# Fitting a minibinder to a DUF6883 domain

A tyrosine sits on a loop of our target, a bacterial DUF6883 domain-containing protein, near a set of strands carrying charged and aromatic side chains. A 78-residue minibinder meets this surface with two helices.

Target sequence: MKLPNAEQLVVGREKIEDYLLNPTHRYGASKAHCFGQFGFRAEHWELLAQSLREHGQLHEVTKVKQSVFGPRYEVDGTLPAPDGRTPRVRTVWQHDRGQQLAPRLVTAYPLEEVEP

Starting binder: MTERERARLEWRIRKYKQARKNYLEARAEYLAVKKKSEAAEKKPGKKEKRLLSVLQDPDYMYDKAGERVMDLIEELLS

Computed backbone of the complex, before any changes:
């Protein structure tokens, strides 16, 4: 199963610049450090945005869960990075209630976090 | 339970508590702005819409962190 309307997935500039690549964000900073270590840079935000759209288009949905905002999808798979690595990443997409719009990006994070 | 298993559970519980804090703070921020709009009988403004959109990340992370705690408990009890 793939994301609905995957050709039209939405990844907002503000989500990338102000959150996913913003190392001072209140609760996004760890993600920003992680993506930065893979070579993604805020001044080239469109590279991460396009990579995340392609991730959502390429890989299959691994989980669907209803939320107060509508259905929420997890998509797991590799994300080629500027530094040459291909980490496994989870992208999370929200399909807003009441509209037949394409899903929009909620968040993204690497799956290979090391626990103690 | 081994000490390693206990450490894993404690770590996941700490992550869950942080995610809960993040969510509750983001939710409180959103609800305060929403309450002002409703009291004034106005449509949601730019700030209210942004806070609702941003809230979805900590909402997801809180839910996921809870799942990870429960998954480990289930694993340890199997």
């Amino acid at each position: 199963m793939k994301l609905p309307n995957a050709e039209q997935l939405v990844v907002g500039r503000e989500k990338i610049e102000d959150y996913l690549l913003n190392p001072t964000h209140r609760y996004g900073a760890s993600k920003a450090h992680c993506f930065g270590q893979f070579g993604f840079r805020a001044e080239h935000w469109e590279l991460l945005a396009q990579s995340l759209r392609e991730h959502g288009q390429l890989h299959e949905v691994t989980k669907v869960k209803q939320s107060v905002f509508g259905p929420r999808y997890e998509v797991d798979g590799t994300l080629p990075a500027p530094d040459g690595r291909t980490p496994r990443v989870r992208t999370v997409w929200q399909h807003d209630r009441g509209q037949q719009l394409a899903p929009r990006l909620v968040t993204a994070y690497p799956l290979e976090e090391v626990e103690p | 339970m081994t000490e390693r298993e206990r450490a894993r559970l404690e770590w996941r519980i700490r992550k869950y508590k942080q995610a809960r804090k993040n969510y509750l703070e983001a939710r409180a921020e959103y609800l305060a702005v929403k309450k002002k709009s409703e009291a004034a009988e106005k449509k949601p403004g730019k700030k209210e819409k942004r806070l609702l959109s941003v809230l979805q990340d900590p909402d997801y992370m809180y839910d996921k962190a809870g799942e990870r705690v429960m998954d480990l408990i289930e694993e340890l009890l199997s």

Every structure and every effect on binding here comes from computational prediction, not measurement. Each trial makes one change to the binder's parent sequence, the best design so far, and only improvements are carried forward.

## 1. R to Q at position 8

What does R to Q at position 8 do to affinity? Nothing meaningful, by prediction. On helix 1, the arginine grazes the target's E115 and P116. Glutamine hydrogen-bonds to E115, perhaps just making up for the lost positive charge.

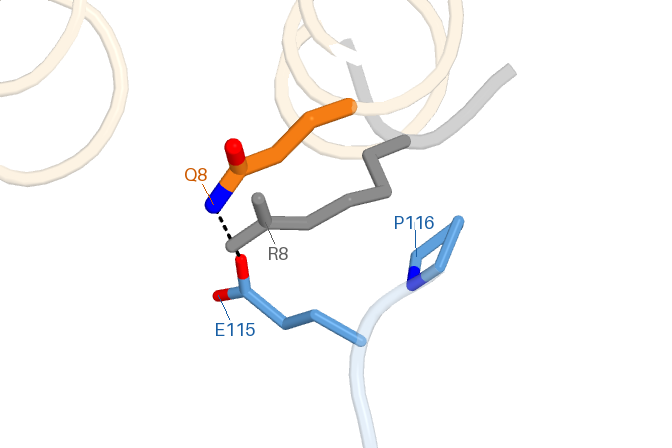
R to Q at position 8, with the old side chain gray, the new one orange and target residues E115 and P116 blue. Only one of the repeated predictions is pictured each time, with dashes for its possible hydrogen bonds; the text counts only contacts that most of the models share.

## 2. W to Y at position 11

Does W to Y at position 11 make the binder more or less sticky? It is predicted to be about equally sticky. Either ring rests against the target's E115 and P116, although the binder's neighboring R12 stops packing against E115.

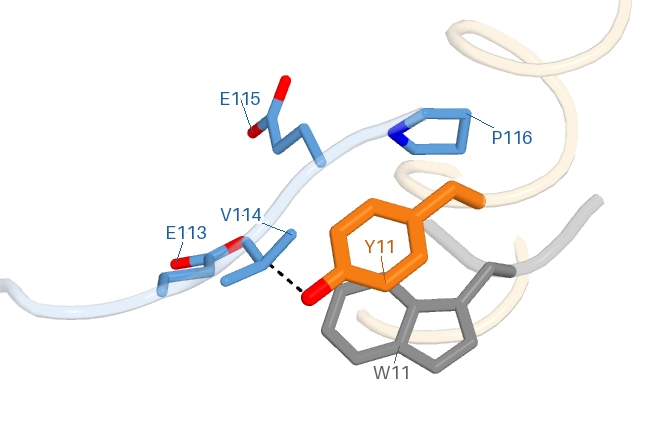
W to Y at position 11, beside target residues E113 to P116.

## 3. R to L at position 8

What is the effect of R to L at position 8? Neutral, as modelled. Leucine lies against the target's E115, which arginine only brushed, while binder R12 loses its packing there. One contact may simply replace another.

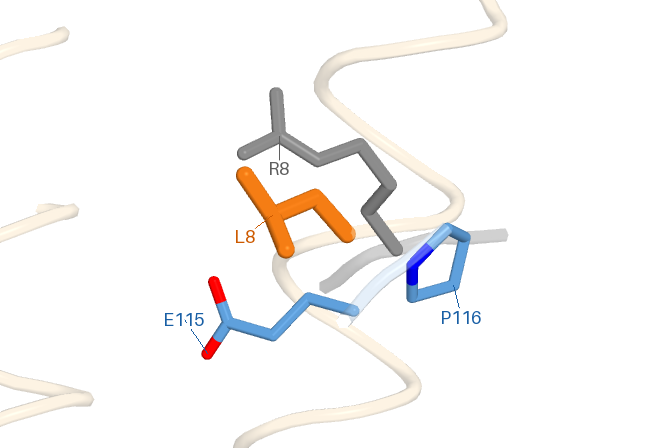
R to L at position 8, beside target E115 and P116.

## 4. D to N at position 63

With D to N at position 63, does the binder hold on as well as before? Yes, predicted binding is about the same. This helix 2 aspartate packs and forms a salt bridge with the target's K65, which neutral asparagine hardly touches. That bridge seems dispensable, possibly because binder E67 also pairs with K65.

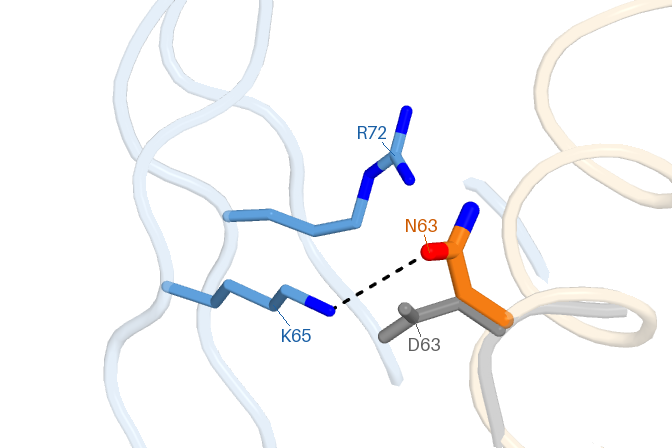
D to N at position 63, beside target K65 and R72.

## 5. Y to F at position 60

Does Y to F at position 60 make a weaker or a stronger binder? A far weaker one, by prediction. From helix 2, tyrosine nestles against the target's R72, E74, V92, T107 and Y109, hydrogen-bonding to E74 and Y109. Phenylalanine lacks only the hydroxyl, which suggests those bonds matter greatly. The variant cannot be placed reliably on the target, so its own contacts are unknown.

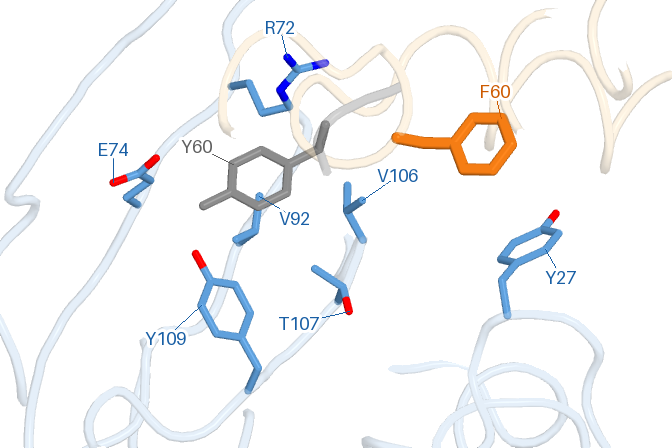
Y to F at position 60, laid onto the parent's pose, with target residues including R72, E74 and Y109.

## 6. K to E at position 43

True or false: K to E at position 43 alters binding. True: predicted binding is far better, and this becomes the parent sequence. Neither side chain at this loop position keeps steady contact with the target. Elsewhere, binder S53 gains a backbone hydrogen bond to target K15. Reversing the charge might suit a site rich in lysine and arginine, but no direct contact explains the gain.

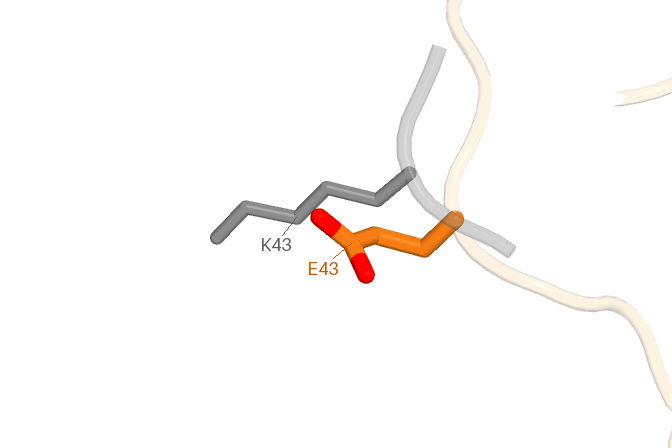
K to E at position 43, with no target residue close enough to draw.

## 7. W to Y at position 11

What does W to Y at position 11 do to affinity in this new parent sequence? It lowers the computed affinity sharply. Tyrosine keeps tryptophan's packing with target E115 and P116, but on helix 2, binder L52 and Q56 lose theirs with target F69. The binder may sit differently; the local contacts do not explain the drop.

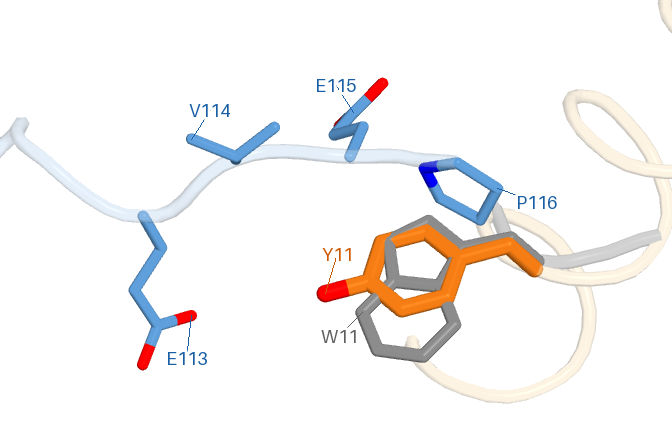
W to Y at position 11, beside target residues E113 to P116.

## 8. K to N at position 64

Is the binder more or less sticky with K to N at position 64? Less sticky, the prediction says. This helix 2 lysine forms a salt bridge with target E74, despite lying near the positive K63 and R90. Asparagine only skims target E74, R90 and Y109. Binder Y60 also loses its packing with target T107, and these losses probably outweigh new packing between binder E25 and target Y27.

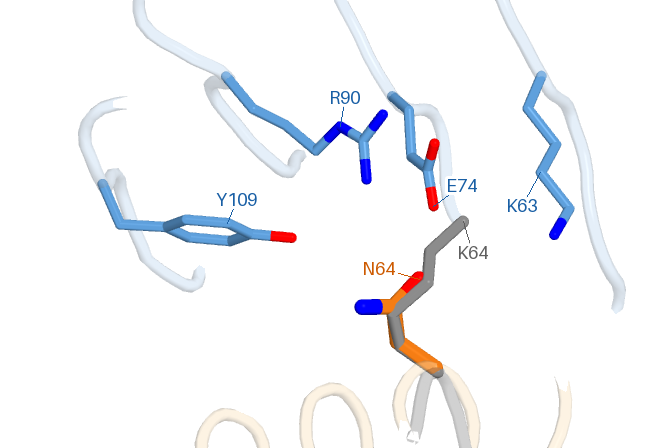
K to N at position 64, among target K63, E74, R90 and Y109.

## 9. Y to K at position 60

What is the effect of Y to K at position 60? Strongly negative for predicted binding, with no dependable bound arrangement. Lysine could in principle pair with target E74, but it presumably cannot replace the ring's broad contact with the strands, and it would bring positive charge near target R72.

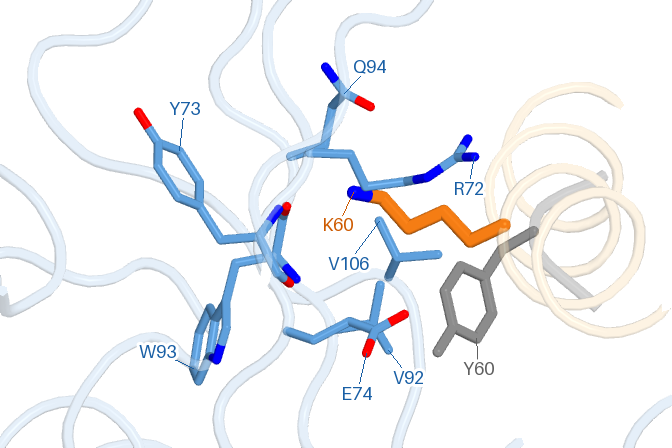
Y to K at position 60, laid onto the parent's pose, with target residues including R72, E74 and V92.

## 10. A to Y at position 26

With A to Y at position 26, does the binder hold on as well? No, its modelled grip is far weaker. The helix 1 alanine lies against Y27, the target's loop tyrosine, and makes a backbone hydrogen bond to it. The replacement finds no lasting contact, while binder S53 loses its backbone bond to target K15 and binder V54 leaves Y27. The spot is probably too tight for a ring.

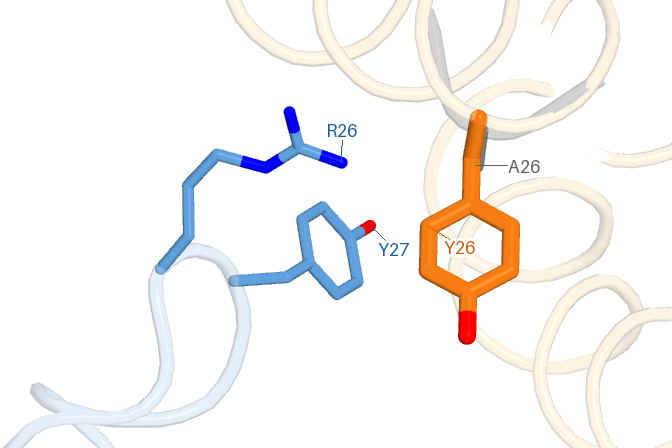
A to Y at position 26, beside target R26 and Y27.

## 11. N to I at position 22

Does N to I at position 22 weaken or strengthen binding? It is predicted to weaken it. One helical turn from binder A26, both side chains pack against target Y27, so the contacts offer no clear explanation. Branched, nonpolar isoleucine may simply fit less comfortably.

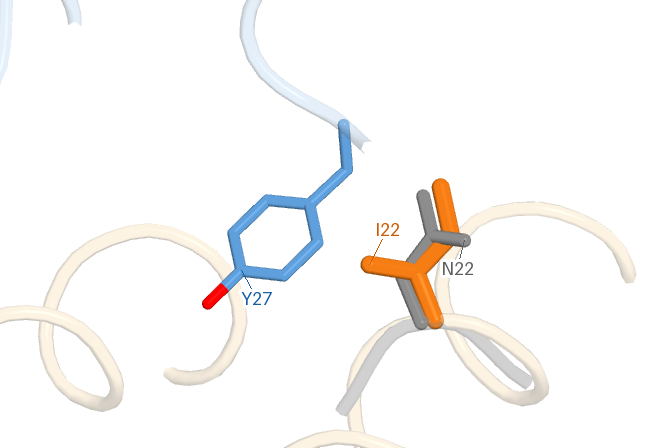
N to I at position 22, beside target Y27.

## 12. P to L at position 58

True or false: P to L at position 58 alters binding. True: computed binding improves, and the change joins E43 in the parent sequence. Both residues touch target Y27, but leucine is larger and frees the helix 2 backbone from proline's constraint, which may let the interface settle. Binder E25 and S53 gain hydrogen bonds to target Y27 and K15 respectively, and binder D59 now meets target F69, although binder A26 loses its backbone bond to Y27.

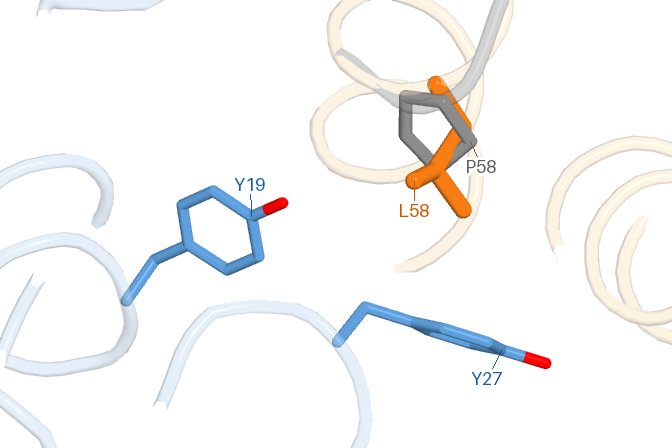
P to L at position 58, beside target Y19 and Y27.

## 13. K to D at position 64

What does K to D at position 64 do to affinity? Predicted affinity holds about steady. Lysine pairs with target E74 and sits near the like-charged R90; aspartate does the reverse. Among other shifts, binder Y60 gains a hydrogen bond to R90. Given asparagine's result, this mixed patch seems to reward a salt bridge from either charge.

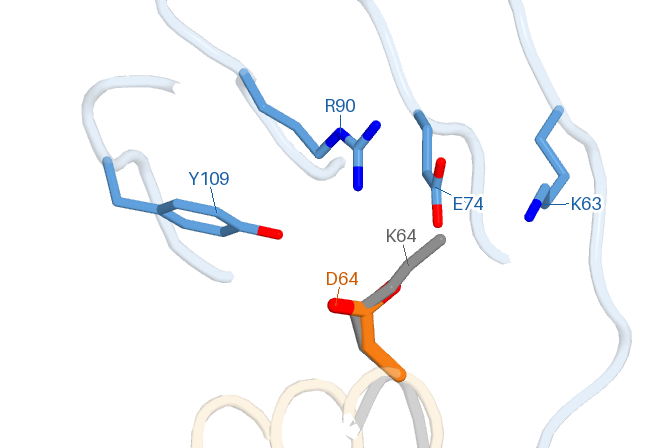
K to D at position 64, among target K63, E74, R90 and Y109.

## 14. M to Y at position 61

Does M to Y at position 61 leave the binder more or less sticky? Less sticky, as modelled. On helix 2, methionine rests against target K31 and Y109. Tyrosine keeps both and adds packing and a hydrogen bond with T107. However, binder D57 loses its salt bridge to K31, and binder A26 and V54 slip off target Y27 and Y19 respectively. The rigid ring apparently disturbs more than it adds.

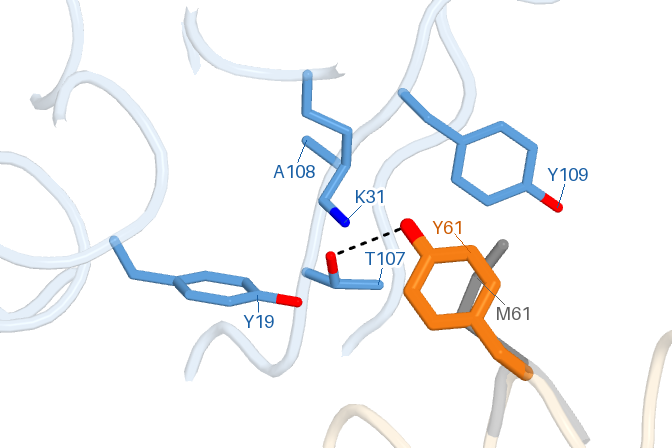
M to Y at position 61, with target residues including K31, T107 and Y109.

## 15. Y to R at position 60

What is the effect of Y to R at position 60? Strongly negative, by prediction. Arginine mimics much of tyrosine's role, packing against target R72, E74 and V92, pairing with E74 and hydrogen-bonding to Y109. Yet it no longer packs with T107 or Y109, and its charge lies near R72 and R90. Polar bonds alone seem insufficient here.

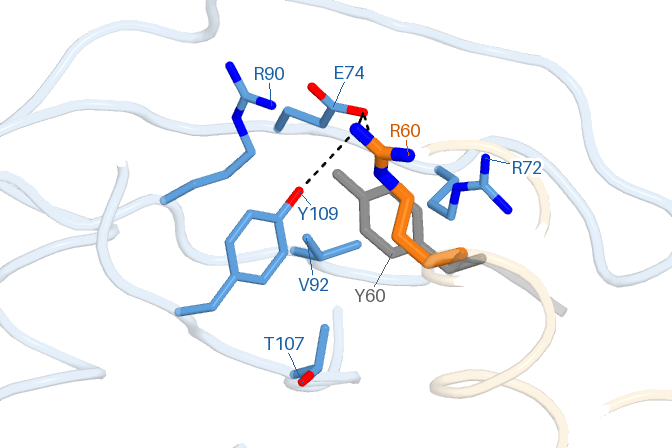
Y to R at position 60, with target residues including R72, E74, R90 and Y109.

## 16. W to Y at position 11

With L58 now in place, does the binder hold on as well after W to Y at position 11? Yes, it is expected to hold about as well. Both rings again lie against target E115 and P116. The same local contacts accompanied a large drop in trial 7, so the effect appears to depend on the rest of the sequence.

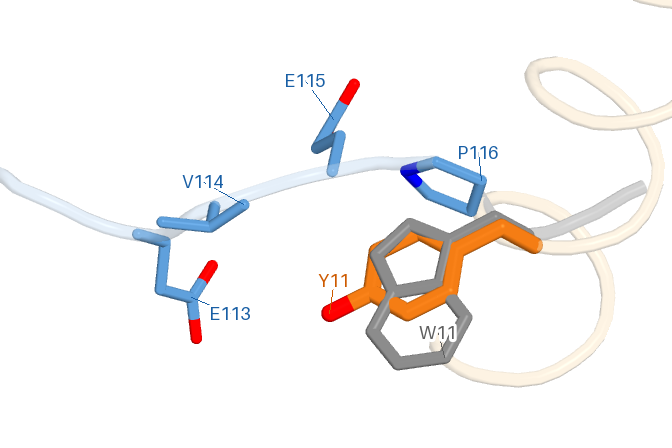
W to Y at position 11, beside target residues E113 to P116.

## 17. R to Q at position 50

Does R to Q at position 50 weaken or strengthen binding? Neither: computed binding is essentially unchanged. This helix 2 arginine has no stable partner on the target, and glutamine only brushes target D18, so little seems to be at stake.

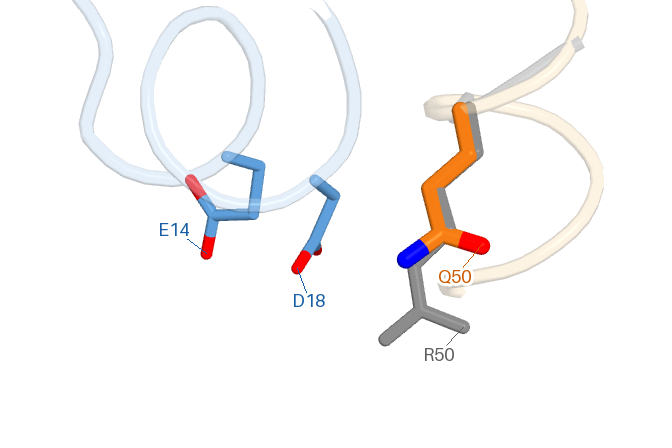
R to Q at position 50, near target E14 and D18.

## 18. E to D at position 25

True or false: E to D at position 25 alters binding. False: predicted binding stays about level. On helix 1, the shorter aspartate keeps the salt bridge to target R26 but drops the hydrogen bond to Y27, and binder K21 now lies near the like-charged R26. That hydrogen bond appears to be optional.

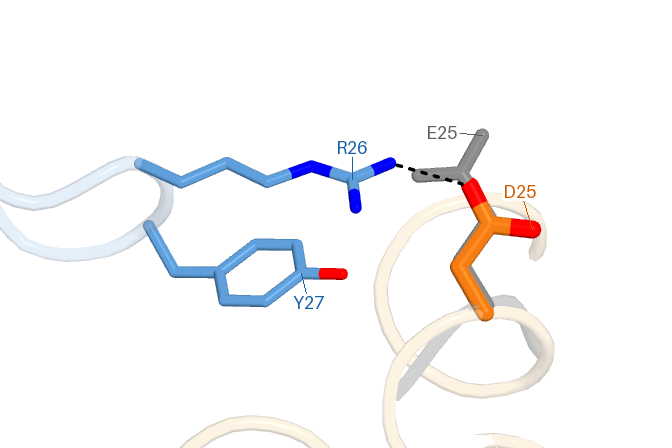
E to D at position 25, beside target R26 and Y27.

## What this target wants

The best design comes from trial 12. It carries K to E at position 43 and P to L at position 58, has a confidently modelled interface, and is predicted to bind far better than the start.

Final binder: MTERERARLEWRIRKYKQARKNYLEARAEYLAVKKKSEAAEKEPGKKEKRLLSVLQDLDYMYDKAGERVMDLIEELLS

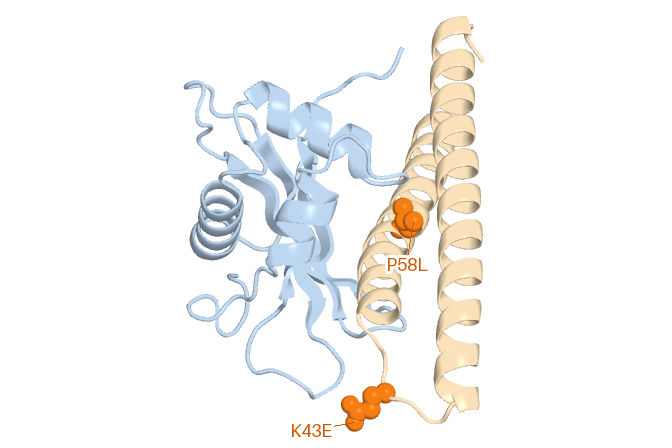
The final complex, with the target pale blue, the binder pale orange and the changed side chains as orange spheres.

The predictions favor tyrosine at binder position 60, apparently for both its ring and its hydroxyl against the target's strands. Nearby, they favor flexible methionine at 61 and a charged residue, lysine or aspartate, at 64. Binder D57, never varied, links to target Y19, K31 and T107. Around target Y27, they favor small alanine at 26, asparagine at 22 and leucine at 58. Away from the interface, glutamate beats lysine at 43.

Positions 8, 25, 50 and 63 tolerate the changes tried, while tryptophan is the safer ring at 11. The predictions argue against phenylalanine or a positive charge at 60, bulky tyrosine at 26 or 61, isoleucine at 22 and neutral asparagine at 64.